User: My target is the phosphocarrier protein HPr: MPERVVTVVPEDGLHARPASKFVETANEFDAEVQVGHIDDNPVNAASMLAVTGLAVTCGDDVQVRAEGPDADAALDELTRILSTPEEDL

My starting antibody Fv is: VH: EVQLVQSGAEVKKPGASVKVSCKASGYTFTFGIMHWVRQAPGQGLEWIGGISPNRRKTKYRRKFQGRVTMTADTSTSTVYMELSSLRSEDTAVYYCTRRPPGDGELGWAYWGQGTLVTVSS VL: DVQVTQSPSSLSASVGDRVTITCRSSQSLRSSNSFSSLSWYLHKPGKAPQLLIYGVSSRASGVPDRFSGSGSGTDFTLTISSLQPEDFATYYCLQQGSSSSTFGQGTKVEIK

Here is the predicted structure of the unmutated complex.
Amino acid sequence: MPERVVTVVPEDGLHARPASKFVETANEFDAEVQVGHIDDNPVNAASMLAVTGLAVTCGDDVQVRAEGPDADAALDELTRILSTPEEDL
Amino acid sequence: EVQLVQSGAEVKKPGASVKVSCKASGYTFTFGIMHWVRQAPGQGLEWIGGISPNRRKTKYRRKFQGRVTMTADTSTSTVYMELSSLRSEDTAVYYCTRRPPGDGELGWAYWGQGTLVTVSS
Amino acid sequence: DVQVTQSPSSLSASVGDRVTITCRSSQSLRSSNSFSSLSWYLHKPGKAPQLLIYGVSSRASGVPDRFSGSGSGTDFTLTISSLQPEDFATYYCLQQGSSSSTFGQGTKVEIK
């Protein structure tokens, strides 16, 4: 099961516009995607409620895990969002 | 380039405390987790705990709970590990370590140079 | 706490030998309720540990391709395809978990 670890760069973390972009992007893939703090249980990346409930802020270490036919593509795009300054999203 | 520079060697008596520092450079200090690992003479590597300056959270190995305190000073980009009630078994080289900042690997690629702490009567 | 056991605890080998070290965890990496990862480190006296493998099988930057990692579940392997003089060291696996991280007890690779 492919996994990635990133340090979150968007100023709002996984709230507001960065969270909307992340969740919308996760919904574009067939893969089942999970996201969470390195030290917590993961949640469904396609759920806005679950993602914002993580309370991820800028600078947090986050792990993203995917399973499915396009899992690597999903991880590439989702981790890119997490590592992109908010003004560039 | 990430660099982790630790404080110098310490000699302590049993029952005392020691505070080892790890000064970080080459990345945004508050990002990520700094871990502490030690090796006593003739022993393997042992994880002590970690601190997330951004989240103001610490995790300690159960064995050290109650004797270890990890703190961070953002103004000096420095993490501290304080170990109290020292015993001879605490004689070891202590390391700070972390994963590369940003996208990438979970593995701990960056290590401080190590700090020898000797506990003797 | 997760327990991590390496095998063998030591071995003697010659330059050019293929070396295999195993790491066994008391808990699977594939728990649906937590993130876990396995990595391998090389350690020489007087030097800081050096990361070799992360995420079970990914080589860290600058690590020669003679080092490879494999495994799943609770059983993991570090392989050195052709031992070099600089590879005589002690090797550690690390299981990073959501609540704690645990090193194996180490495997010392000595010159025969």
């Amino acid at each position: 099961m492919p996994e990635r670890v990133v340090t979150v760069v968007p100023e709002d973390g996984l709230h507001a516009r960065p969270a909307s972009k992340f969740v919308e992007t996760a919904n574009e893939f067939d893969a089942e995607v999970q996201v969470g703090h390195i030290d917590d249980n993961p949640v469904n990346a396609a759920s806005m409620l679950a993602v914002t409930g993580l309370a991820v802020t800028c600078g947090d270490d986050v792990q993203v895990r995917a399973e499915g036919p396009d899992a690597d593509a999903a991880l590439d795009e989702l981790t890119r969002i997490l590592s992109t300054p908010e003004e560039d999203l | 380039e990430v660099q982790l520079v630790q404080s110098g060697a310490e000699v302590k008596k049993p029952g005392a405390s020691v505070k080892v520092s790890c000064k970080a450079s080459g990345y945004t200090f508050t990002f990520g987790i700094m871990h502490w690992v030690r090796q006593a003479p003739g022993q393997g590597l042992e994880w002590i705990g970690g601190i997330s300056p951004n989240r103001r959270k610490t995790k300690y190995r159960r064995k050290f709970q109650g004797r270890v305190t990890m703190t961070a000073d953002t103004s000096t980009s420095t993490v501290y590990m304080e170990l109290s009630s020292l015993r001879s078994e605490d004689t070891a080289v202590y390391y700070c370590t972390r994963r590369p900042p940003g996208d990438g690997e979970l593995g701990w690629a960056y290590w401080g140079q190590g700090t020898l702490v000797t506990v003797s009567s | 706490d997760v327990q991590v056991t390496q095998s063998p605890s030591s071995l003697s080998a010659s330059v050019g030998d293929r070396v295999t070290i195993t790491c066994r965890s008391s808990q699977s990496l594939r728990s649906s309720n937590s993130f876990s990862s396995l990595s391998w480190y090389l350690h020489k006296p007087g030097k800081a540990p050096q990361l070799l493998i992360y995420g079970v099988s990914s080589r860290a930057s600058g690590v020669p391709d003679r080092f490879s990692g494999s495994g799943s579940g609770t059983d993991f392997t570090l392989t050195i395809s052709s031992l070099q003089p600089e590879d005589f060291a002690t090797y550690y696996c690390l299981q990073q978990g959501s609540s704690s991280s645990t090193f194996g007890q180490g495997t010392k690779v000595e010159i025969k």

How does it sit?

Advisor: Every structure and outcome here is a computed prediction, with no binding measured. Antibody residues are marked HC (heavy chain) or LC (light chain) and numbered sequentially along each chain; unmarked residues are HPr's.

CDR-H3 lies along HPr's Val5 to Thr7 strand, with CDR-H1 nearby at Gly59. CDR-H2 meets the acidic Asp39, Asp40 and Asp60, while CDR-L1 rests against Val35, Gln63 and Arg65.

User: In CDR-H3, HC Gly102's backbone hydrogen-bonds to Thr7. Which way does HC Gly102Thr shift affinity?

Advisor: Downward; predicted affinity drops. No reliable pose emerges, but a branched side chain may hinder the conformation glycine allows.

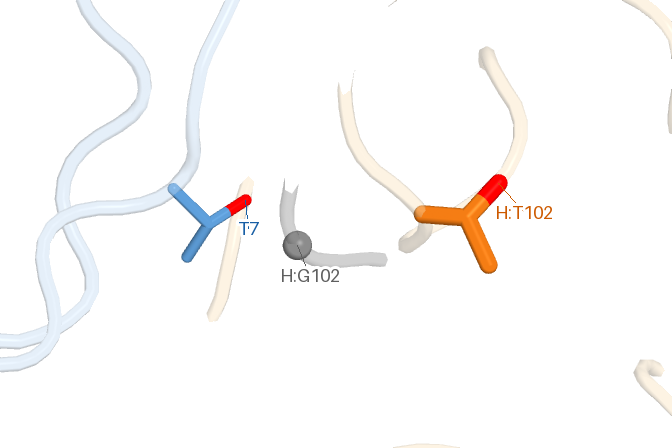
HC Gly102Thr near Thr7, with the old side chain gray, the new one orange and target residues blue. These views use one predicted model apiece and draw its polar contacts as dashes; the text counts only contacts that most of the models share.

User: Neighbouring HC Asp103 touches Val6 and hydrogen-bonds to Ser83. Would binding suffer with HC Asp103Ala?

Advisor: No, it is predicted to improve, making this the running best. Alanine keeps the Val6 contact without the Ser83 bond. LC Ser32 gains a backbone hydrogen bond to Arg65, while LC Asn33 loses its own to Asn41. A small nonpolar group probably suits Val6 better than a charge.

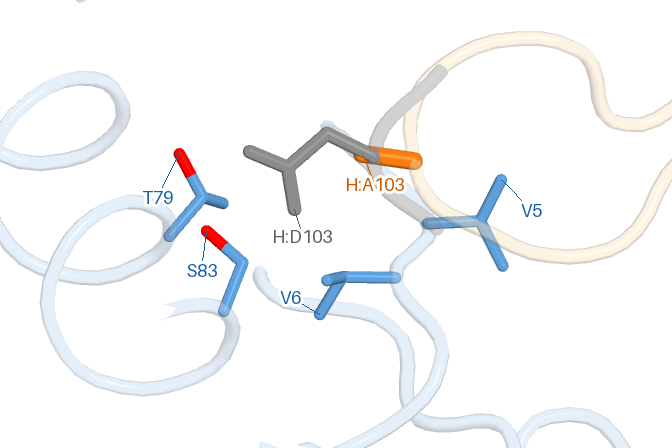
HC Asp103Ala beside Val5, Val6, Thr79 and Ser83.

User: HC Ile33 in CDR-H1 leans on Asp39, and HC Gly102 bonds to Thr7. Would ordering HC Ile33Met/Gly102Tyr give me a better binder?

Advisor: No, a far worse one is predicted, with its placement uncertain. Tyrosine may crowd the strand, though the two effects cannot be separated.

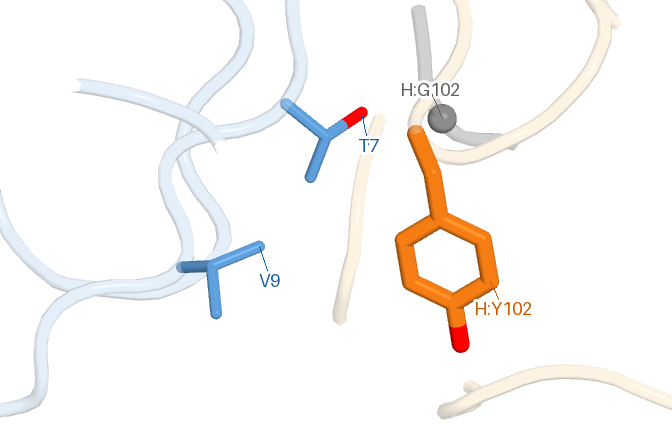
HC Gly102Tyr near Thr7 and Val9.

User: HC Phe31 in CDR-H1 covers Thr7, Cys58 and Gly59; HC Ala103 touches Val6. Is HC Phe31Leu/Ala103Asp a gain, a loss or neutral?

Advisor: A large predicted loss, without a dependable pose. Removing the ring and restoring the charge could both contribute.

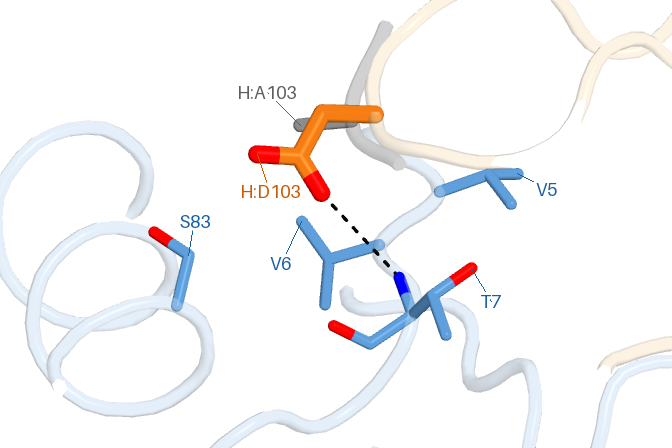
HC Ala103Asp beside Val5, Val6, Thr7 and Ser83.

User: Is HC Ala103Gly, removing the methyl beside Val6, favourable or unfavourable?

Advisor: Strongly unfavourable in the prediction. The contacts are unresolved, but glycine plausibly sacrifices packing and loosens an already glycine-rich loop.

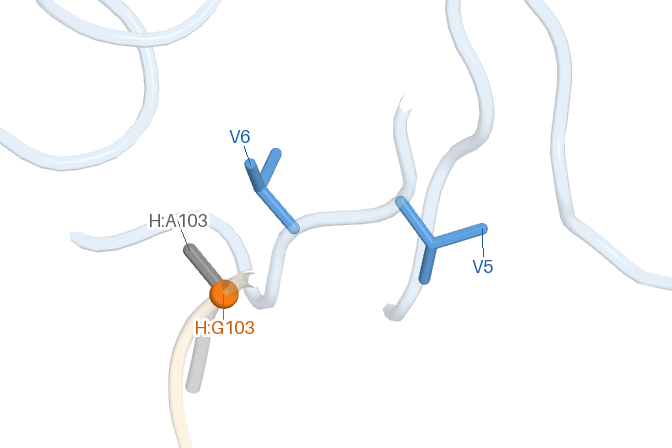
HC Ala103Gly next to Val5 and Val6.

User: Does HC Phe31Leu alone, replacing the ring against Thr7, Cys58 and Gly59, raise, lower or preserve binding?

Advisor: It lowers predicted binding. The pose is unsettled; leucine may cover this patch less well than a flat ring.

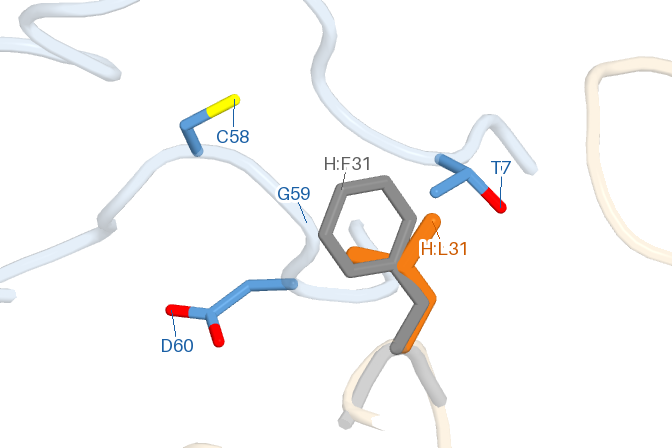
HC Phe31Leu by Thr7, Cys58, Gly59 and Asp60.

User: HC Arg55 in CDR-H2 forms salt bridges with Asp39 and Asp40, touches Asp60 and hydrogen-bonds to His37. Where does HC Arg55Ile move affinity?

Advisor: Sharply downward, by prediction. No clear placement results, but isoleucine offers neither charge nor side-chain hydrogen bonds, which this acidic patch probably needs.

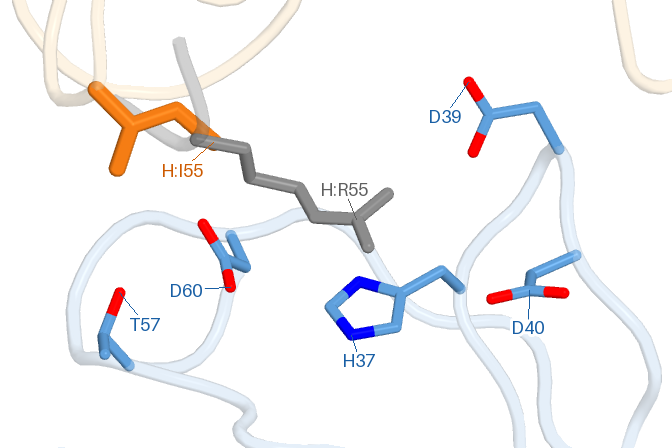
HC Arg55Ile among His37, Asp39, Asp40 and Asp60.

User: Adjacent HC Asn54 hydrogen-bonds to Thr57, Asp60 and the Cys58 backbone. Would binding suffer with HC Asn54His?

Advisor: Yes, it is expected to suffer greatly. The geometry is uncertain, though the ring may be too bulky for a site that fits an amide.

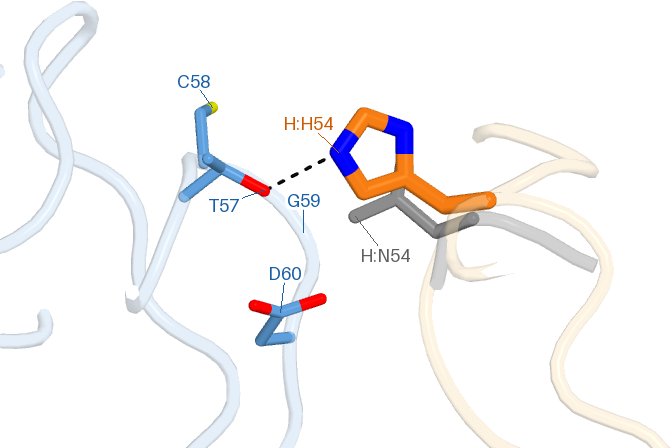
HC Asn54His near Thr57, Cys58, Gly59 and Asp60.

User: LC Phe35 in CDR-L1 nestles against Val35, Gly36, Pro42, Gln63 and Arg65. Would LC Phe35Ser give me a better binder?

Advisor: No, a much worse one is expected. It cannot be placed reliably, and serine is presumably too small and polar to replace that broad packing.

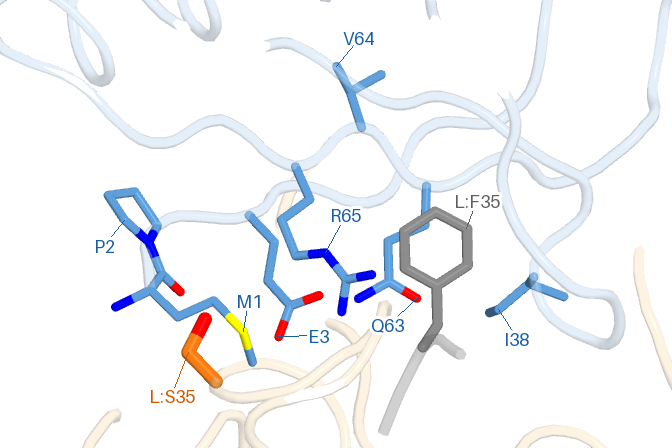
LC Phe35Ser laid onto the earlier design's pose, near Glu3, Ile38, Gln63 and Arg65.

User: HC Ala103 touches Val6, and LC Ser34's backbone bonds to Arg65. Label HC Ala103Asp/LC Ser34Gly as gain, loss or neutral.

Advisor: Loss, predicted to be large, with no trustworthy pose. The returning charge, a floppier CDR-L1 or both could be responsible.

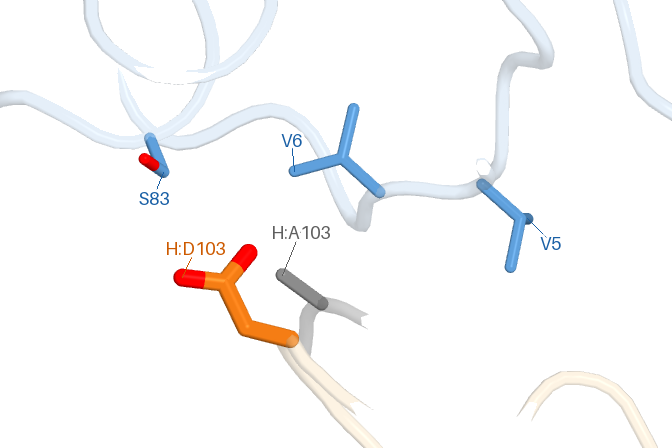
HC Ala103Asp laid onto the earlier design's pose, near Val5, Val6 and Ser83.

User: In CDR-L1, LC Asn33 only grazes Asn41, Pro42 and Arg65, and LC Ser37 has no consistent contact. Is LC Asn33Ser/Ser37Thr favourable or unfavourable?

Advisor: Favourable as modelled, so both join the running best. The new serine brushes Asn41 and Pro42, the threonine makes no lasting contact, and LC Arg30 gains a salt bridge with Glu3. The loop may settle differently, but neither mutation can be credited alone.

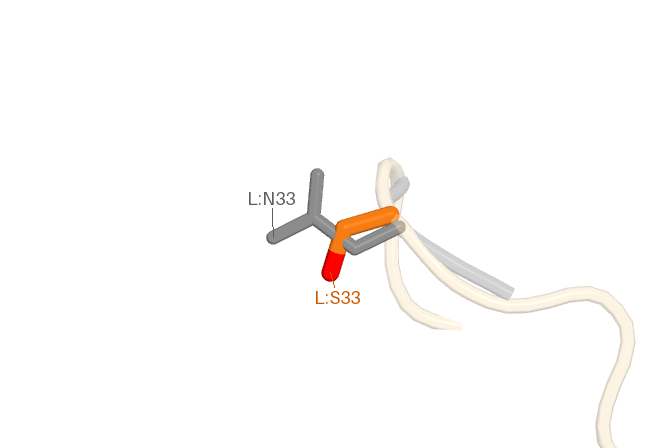
LC Asn33Ser, with no target residue close enough to draw.

User: HC Leu106 in CDR-H3 rests on Val5 and Ile38. Does HC Leu106Ile raise, lower or preserve binding?

Advisor: It raises computed binding and is carried forward. Isoleucine keeps only the Val5 packing, so the contacts do not explain the improvement.

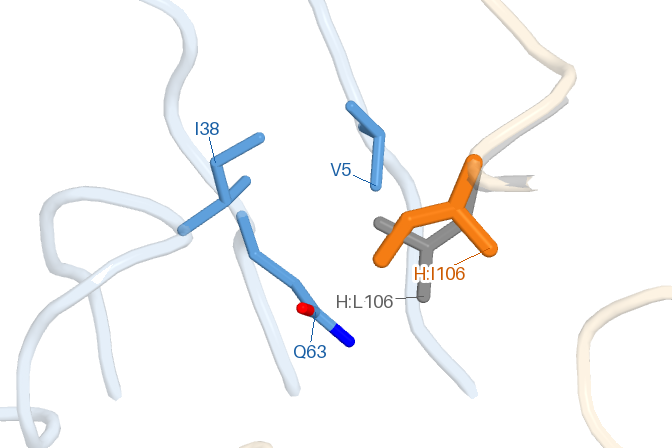
HC Leu106Ile with Val5, Ile38 and Gln63.

User: HC Glu105, also in CDR-H3, has no stable contact with HPr. Predict how HC Glu105Pro shifts affinity.

Advisor: Upward; modelled affinity rises, and the running best takes the proline. It has no stable contact either, while HC Arg55 loses its Asp40 bridge and HC Arg99 its Thr7 hydrogen bond. Contacts do not account for this; loop stiffening or removing a negative charge near an acidic target might.

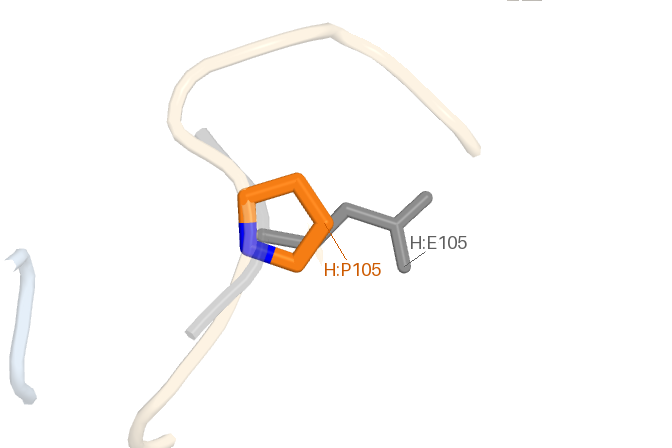
HC Glu105Pro, with no target residue within drawing range.

User: HC Ala103 now only skims Val5, Val6 and Thr7. Would binding suffer with HC Ala103Asp?

Advisor: Yes, predicted binding suffers. Aspartate regains the Val6 packing and Ser83 bond, and HC Arg55 and HC Lys57 both bridge to Asp40. The cost of partly burying its charge may outweigh these additions.

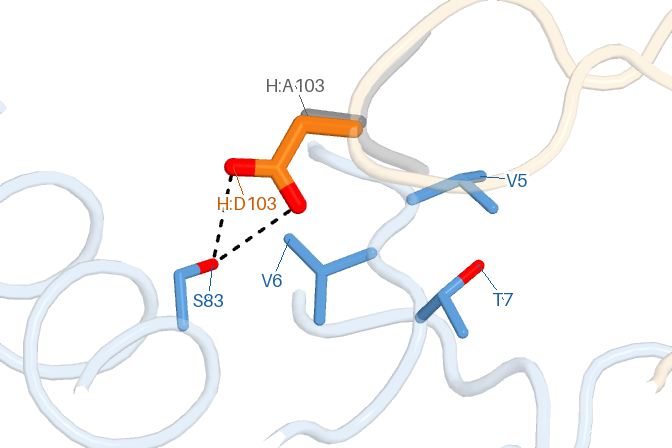
HC Ala103Asp alongside Val5, Val6, Thr7 and Ser83.

User: HC Asn54 still bonds to Thr57, Cys58 and Asp60. Would ordering HC Asn54His on this running best give me a better binder?

Advisor: No, the prediction is far worse. Histidine retains those bonds and presses against Gly59 and Asp60, so lost contacts are no explanation. Crowding is possible.

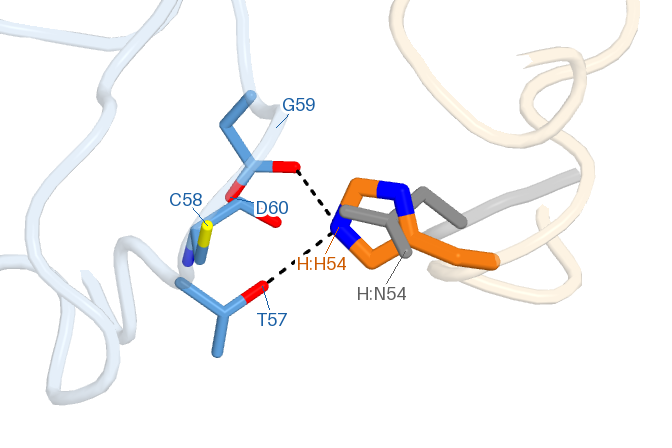
HC Asn54His beside Thr57, Cys58, Gly59 and Asp60.

User: HC Gly102 retains its backbone bond to Thr7. Is HC Gly102Thr now a gain, a loss or neutral?

Advisor: A large computed loss. Threonine loses that bond and scarcely reaches Val5 and Thr7, although HC Arg99 recovers its Thr7 bond. A side chain here probably keeps the backbone from approaching the strand.

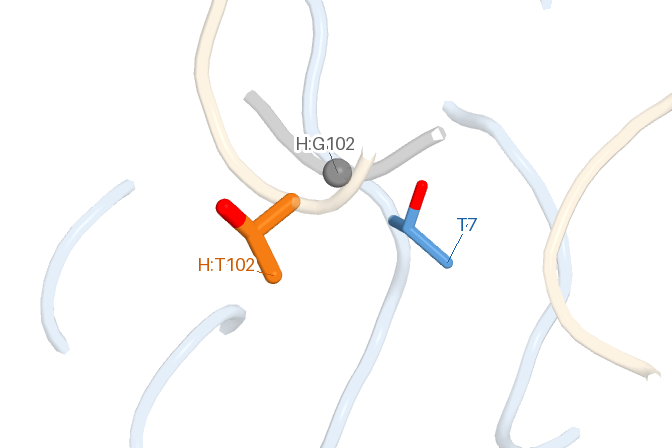
HC Gly102Thr next to Thr7.

User: HC Gly32 in CDR-H1 lightly touches Gly59 and Asp61, while HC Gly102 bonds to Thr7. Is HC Gly32Glu/Gly102Lys favourable or unfavourable?

Advisor: Highly unfavourable as predicted. Glutamate sits near the likewise negative Asp61, and lysine merely brushes Thr7. HC Phe31 loses its Thr7 packing, HC Asn54 its Asp60 bond and HC Arg99 its Val5 contact. Repulsion and crowding may both contribute.

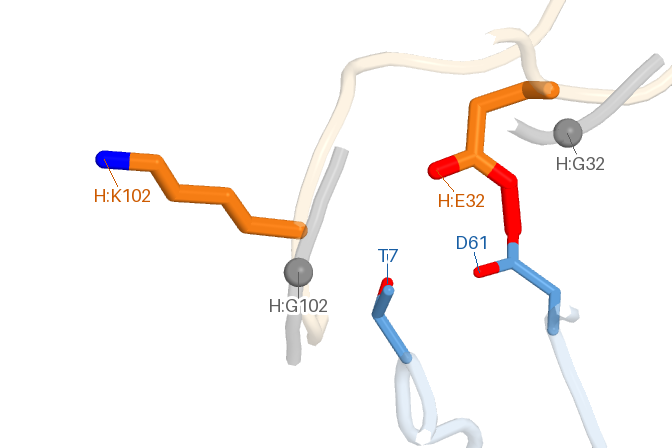
HC Gly32Glu/Gly102Lys near Thr7 and Asp61.

User: Which design is best overall?

Advisor: The one carrying HC Asp103Ala/Glu105Pro/Leu106Ile and LC Asn33Ser/Ser37Thr. It has a confidently modelled interface and is predicted to bind far better than the start.

Its sequence is: VH: EVQLVQSGAEVKKPGASVKVSCKASGYTFTFGIMHWVRQAPGQGLEWIGGISPNRRKTKYRRKFQGRVTMTADTSTSTVYMELSSLRSEDTAVYYCTRRPPGAGPIGWAYWGQGTLVTVSS VL: DVQVTQSPSSLSASVGDRVTITCRSSQSLRSSSSFSTLSWYLHKPGKAPQLLIYGVSSRASGVPDRFSGSGSGTDFTLTISSLQPEDFATYYCLQQGSSSSTFGQGTKVEIK

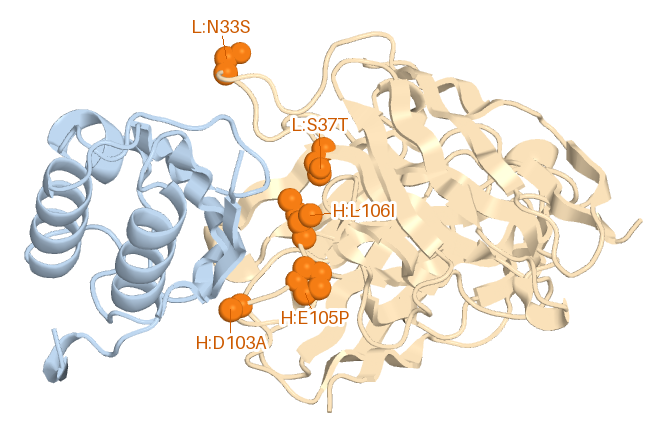
The final complex, with HPr pale blue, the antibody pale orange and side chains that differ from the start as orange spheres.

User: What does this target want from a binder?

Advisor: The predictions favour a CDR-H3 that hugs HPr's strand, with the backbones of HC Gly102 and HC Gly104 bonding to Thr7 and Val5. Around them they prefer nonpolar residues: HC Ala103, HC Pro105 and, against Val5, HC Ile106.

They pair the acidic surface with positive side chains, HC Arg55 and HC Lys59 at Asp39 and HC Arg99 at Asp61, though only HC Arg55 is probed by mutation. They also favour the compact amide of HC Asn54 beside Thr57 and Asp60, and aromatic rings at HC Phe31 and LC Phe35. LC Ser33 and LC Thr37 are supported only as a pair.

The predictions argue against adding a side chain at HC Gly102, swapping HC Ala103 for aspartate or glycine, enlarging HC Asn54 to histidine, making HC Arg55 hydrophobic or removing either ring. An acid beside Asp61 looks risky too, and extra contacts alone do not guarantee better predicted binding.